# Shaping a nanobody against a thioredoxin-like protein

A tyrosine on one of the target's helices sits at the centre of this site, offering a ring to lean on and polar atoms for hydrogen bonds. The target is a thioredoxin-like fold domain-containing protein from Gammaproteobacteria.

Target sequence: MKIIMVKKIMADGSPCKKCSEVLERLETSGHIEKIDQVLIAREGEVGSEGALLADYYQVDKAPFFVVEEEGLEPRIYTIYFKLVKEVLNRQAA

Starting nanobody: QLQLVESGGGLVQAGGSMRLSCAASRNSTIYKAGWHRQAPGKQRELVAKIADDKTTYADSVKGRFTISRDNTKNTVYLQMNSLKVEDTAVYYCAALESGKVELYWGQGTQVTVSS

Every structure and binding outcome here is computed, and none is measured. Numbering runs sequentially along each chain rather than by an antibody scheme.

That tyrosine, target Y56, meets the binder's framework and all three of its binding loops, CDR1 to CDR3. Each candidate is made from, and compared with, the reference: the best design so far.

## 1. V101F

Problem: What happens when V101F puts an aromatic ring into CDR3?

Solution: The change is predicted to be severely damaging. Binder V101 nestles among target K2, I4, V66, E68 and P74, whereas the candidate has no reliable binding pose. Phenylalanine is probably too large for this pocket.

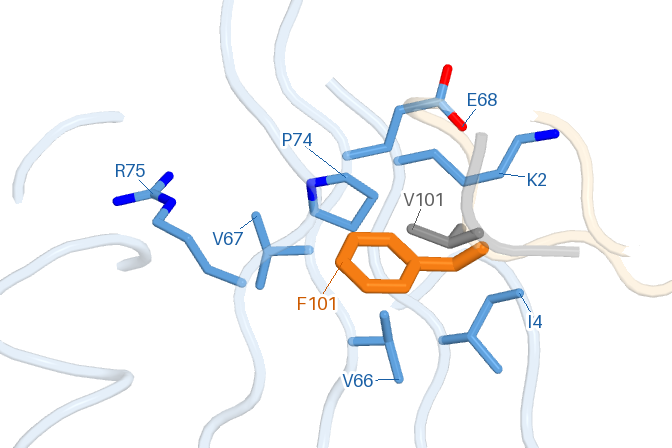
V101F laid onto the reference pose, with the old side chain gray, the new one orange, and target residues including I4, V66 and P74 blue. The close-ups each come from a single predicted structure, whose polar contacts are dashed; the text follows the consensus of the predictions, so the two can differ.

## 2. K32Y and E102M

Problem: How does the binder fare with K32Y in CDR1 and E102M in CDR3?

Solution: Prediction rates the pair highly damaging. Binder K32 hydrogen-bonds to the backbone of target Y56, and binder E102 forms a salt bridge with target K2. With both replaced, no dependable complex emerges, and neither change can be blamed alone.

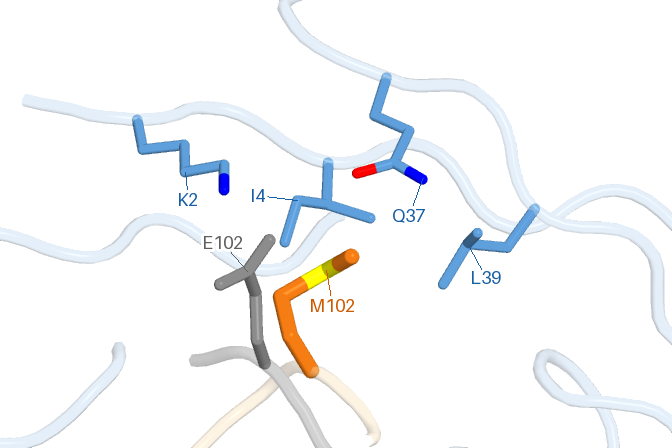
E102M beside target K2, I4 and Q37.

## 3. L96I

Problem: Does it matter if L96I moves a side-chain branch in CDR3?

Solution: It is predicted to be advantageous, and this candidate becomes the reference. Leucine touches target Y56 and Y57, isoleucine only Y57. Binder K32 gains contact with target Y57 and binder K49 hydrogen-bonds to the target's D55 backbone, while binder L103 leaves target L52. The benefit may come from this resettling.

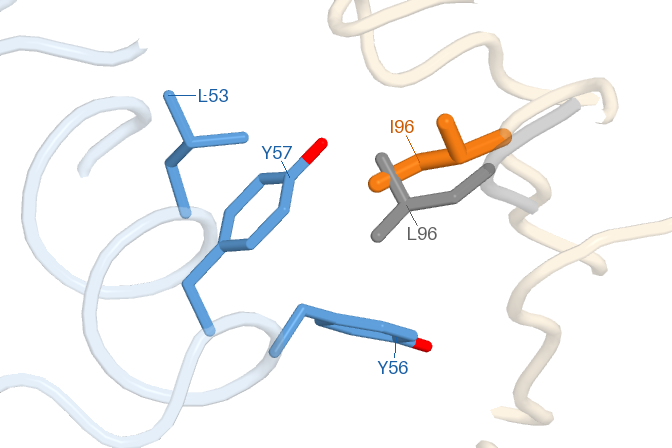
L96I near target L53, Y56 and Y57.

## 4. G99F and E102N

Problem: What follows from G99F and E102N, both in CDR3?

Solution: Together they are predicted to be advantageous, and both carry forward. Glycine only grazes target E68 and P74, while phenylalanine lies against the target loop at G71, L72 and E73, plausibly burying more surface. Asparagine trades the salt bridge to target K2 for a hydrogen bond and keeps the bond to target Q37.

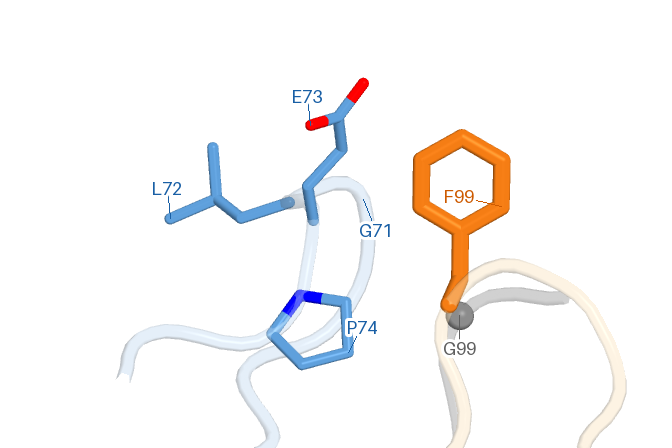
G99F beside target G71, L72, E73 and P74.

## 5. F99Y and N102E

Problem: What if F99Y adds a hydroxyl while N102E restores the charge?

Solution: The pair is predicted to be tolerated, with no clear gain, so the reference stays. Tyrosine covers the same loop, and glutamate recovers the salt bridge to target K2. This suggests that the ring at binder position 99 drives the gain in candidate 4.

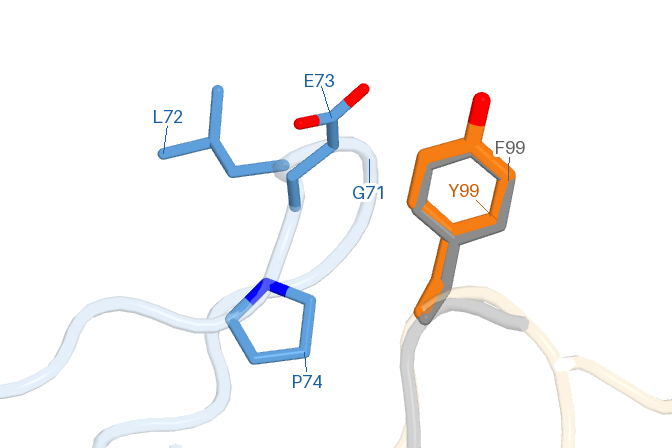
F99Y alongside target G71, L72 and E73.

## 6. K49Y and K100H

Problem: What comes of replacing two lysines, through K49Y in CDR2 and K100H in CDR3?

Solution: The predicted effect is severely damaging. Binder K49 makes a salt bridge with target D55, as binder K100 does with target E68. The candidate cannot be placed reliably, perhaps because neither replacement supplies a steady positive charge.

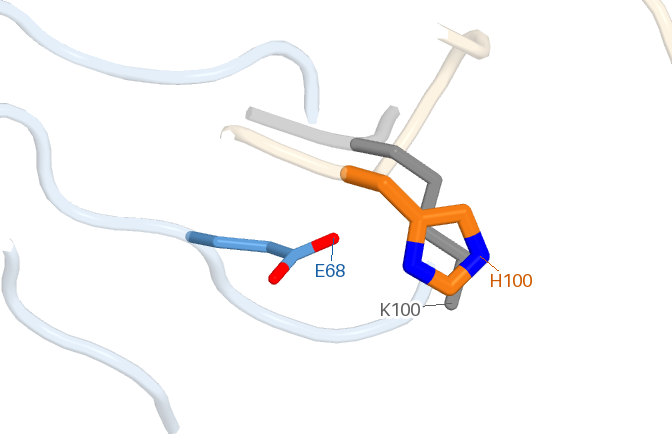
K100H next to target E68.

## 7. I96P and F99Y

Problem: How does CDR3 respond to I96P combined with F99Y?

Solution: This combination is predicted to be very damaging. Binder I96 rests on target Y57 and binder F99 on the target loop, but the candidate finds no convincing pose. Since tyrosine is tolerated in candidate 5, suspicion falls on proline, which restricts the backbone.

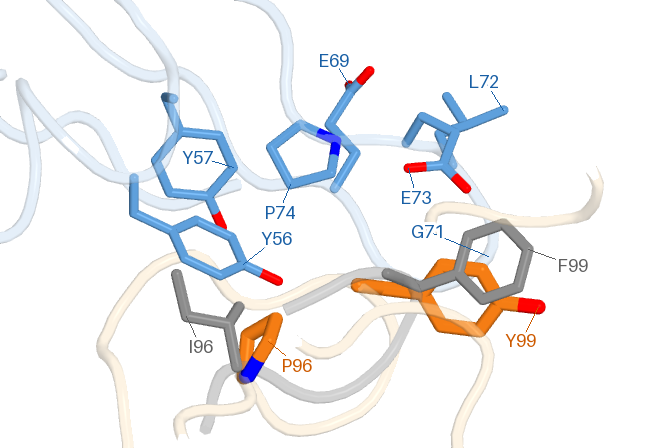
I96P and F99Y with target Y56, Y57 and G71 to P74.

## 8. F99R and N102Y

Problem: Where do F99R and N102Y take the design?

Solution: They are predicted to be damaging. Arginine reaches target G71 and L72 but misses E73. Tyrosine lies against target K2, I4 and Q37, keeping the hydrogen bond to Q37 but not to K2. Binder Y31 also leaves target P74. The losses apparently outweigh the added packing.

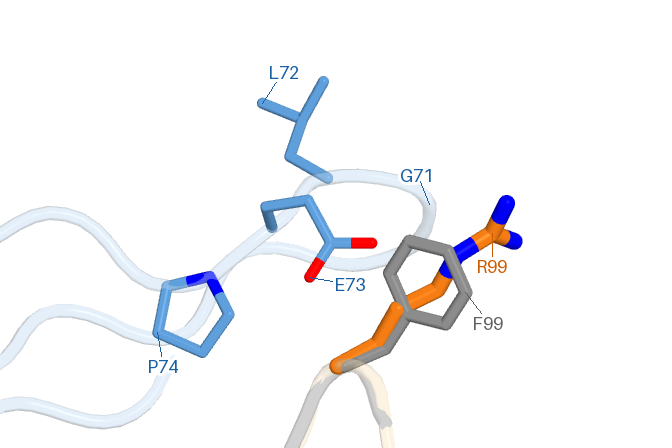
F99R near target G71, L72 and E73.

## 9. V101T

Problem: What does V101T do by exchanging a methyl group for a hydroxyl?

Solution: It is predicted to be severely damaging. Valine fits against target I4, V66, E68 and P74, while threonine yields no trustworthy complex. Their shapes are similar, so the likely cost is burying a polar group in a greasy pocket.

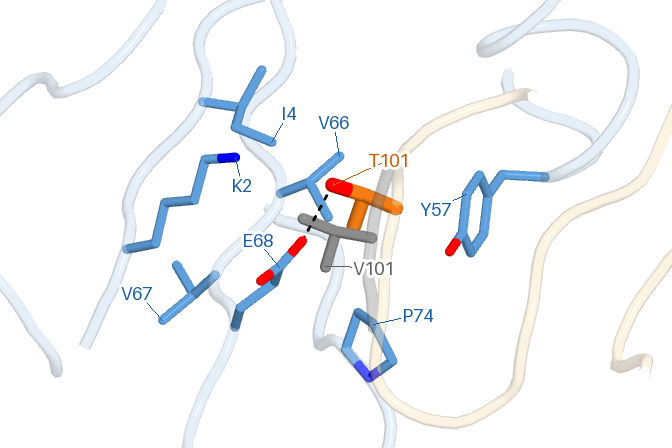
V101T among target I4, V66, E68 and P74.

## 10. T29E

Problem: What is the effect of adding a negative charge to CDR1 with T29E?

Solution: The change is predicted to be tolerated, and the reference stands. Neither residue makes lasting contact with the target, which probably explains the indifference.

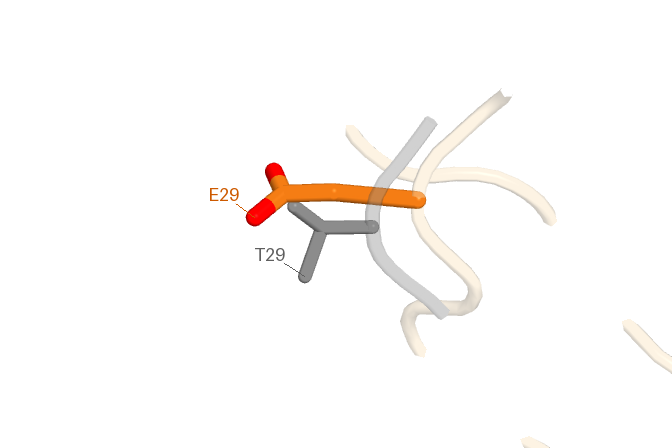
T29E, with no target residue close enough to draw.

## 11. K32F and F99M

Problem: How do K32F in CDR1 and F99M in CDR3 work out?

Solution: Prediction marks them as highly damaging. Binder K32 leans on target Y56 and Y57 and hydrogen-bonds to the Y56 backbone, which a phenylalanine side chain cannot do. Methionine removes the ring that covers the target loop. No reliable pose remains, and either change could be responsible.

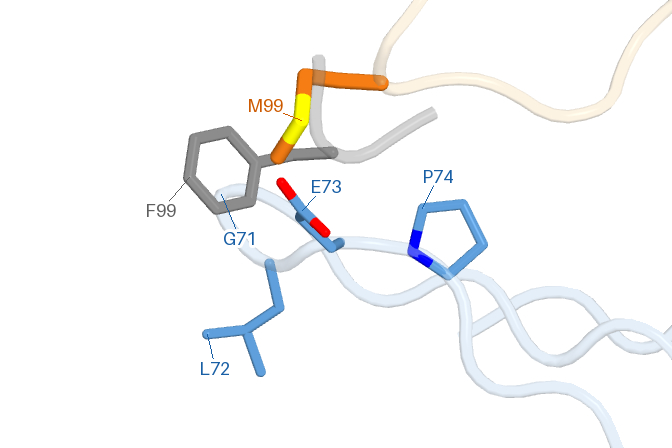
F99M beside target G71 to P74.

## 12. G34N

Problem: What happens when G34N adds a side chain in CDR1?

Solution: The addition is predicted to be severely damaging. The backbone of binder G34 hydrogen-bonds to target Y56, whereas the candidate has no credible placement. Such a close approach probably leaves no room for asparagine.

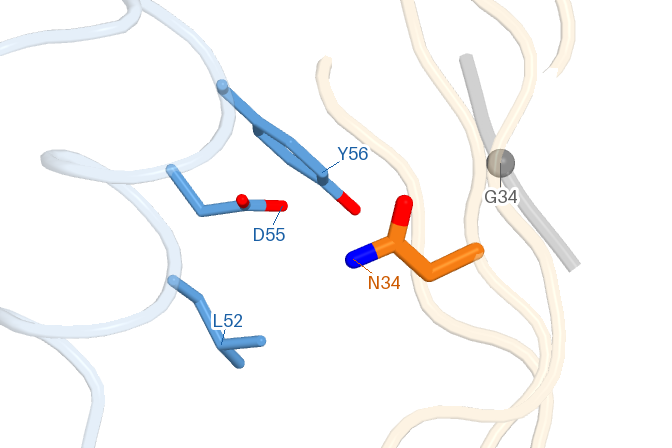
G34N near target L52, D55 and Y56.

## 13. Y31S and A51L

Problem: What if Y31S shrinks a CDR1 residue while A51L enlarges one in CDR2?

Solution: The exchange is predicted to be advantageous, and both changes enter the reference. Serine gives up contact with target P74, but leucine reaches target Y56 and Q58, where alanine has no steady contact. Binder A94 and I96 also settle onto target Y56. This packing may outweigh the lost hydrogen bonds from binder K32 and K49 to the target backbone, and K49's lost contact with target Y56.

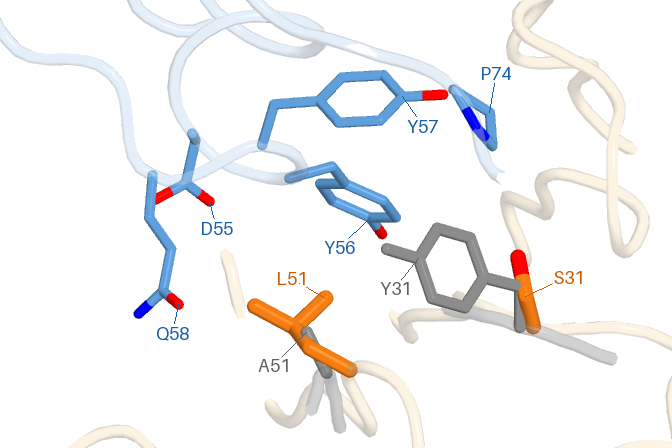
A51L and Y31S with target Y56, Q58 and P74.

## 14. L103H

Problem: How does L103H, near the end of CDR3, affect the design?

Solution: Its predicted effect is very damaging. Leucine touches target L52 and Y56, while histidine meets target E49, L52 and L53. Despite added packing by binder K49 and A94, binder V101 and N102 lose hydrogen bonds to target E68 and Q37, respectively. The polar ring may pull CDR3 out of position.

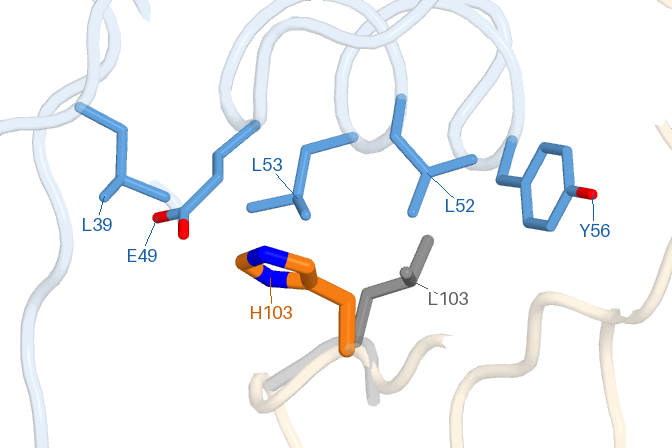
L103H among target E49, L52, L53 and Y56.

## 15. D53G

Problem: What results when D53G removes a charged side chain from CDR2?

Solution: The removal is predicted to be tolerated, but it brings no gain and is not kept. Both aspartate and glycine lack a steady partner on the target.

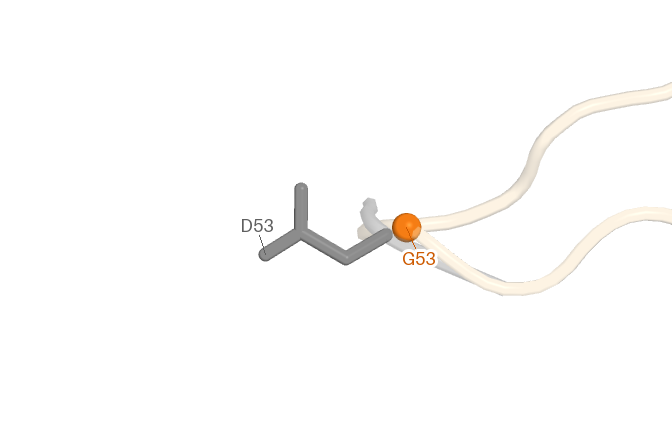
D53G, with no target residue near enough to show.

## 16. A94F and V101L

Problem: What do A94F and V101L do by enlarging two hydrophobic CDR3 residues?

Solution: Jointly they are predicted to be severely damaging. Binder A94 sits against target Y56, and binder V101 fills the pocket by target I4 and V66. The candidate has no dependable pose, suggesting crowding at one or both places.

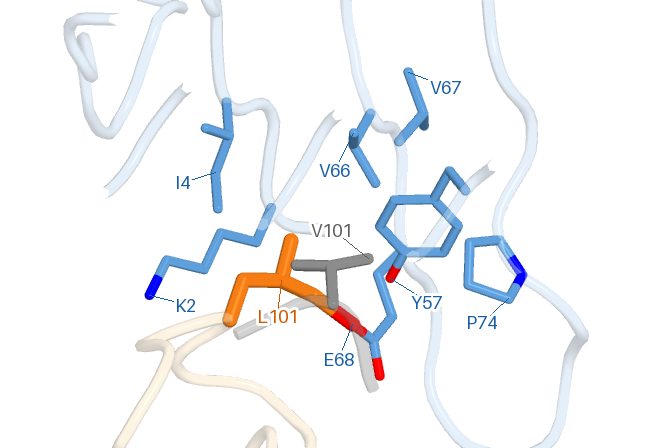
V101L among target I4, V66, E68 and P74.

## What this target wants

The best design is candidate 13, carrying Y31S, A51L, L96I, G99F and E102N. It is predicted to be far better than the start, with a confidently modelled interface.

Final sequence: QLQLVESGGGLVQAGGSMRLSCAASRNSTISKAGWHRQAPGKQRELVAKILDDKTTYADSVKGRFTISRDNTKNTVYLQMNSLKVEDTAVYYCAAIESFKVNLYWGQGTQVTVSS

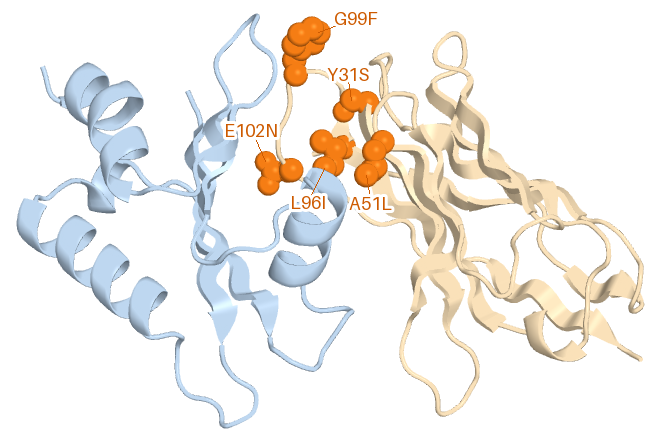
The final complex, with the target pale blue, the binder pale orange, and side chains that differ from the start as orange spheres.

The predictions favor surrounding target Y56 and Y57 with aliphatic side chains: binder L51, A94, I96 and L103, together with the long chain of K32. Binder G34 and H36 supply hydrogen bonds to target Y56, and binder W105 rests on target L52.

They also favor valine at binder position 101 and an aromatic ring at 99. Binder K49 and K100 complement target D55 and E68, while either asparagine or glutamate at binder position 102 appears to suit target K2 and Q37.

In the binder, the predictions argue against a large or polar residue at 101, asparagine at 34 and histidine at 103. Paired changes warn, less directly, against proline at 96, bulk at 94 and replacing the interface lysines.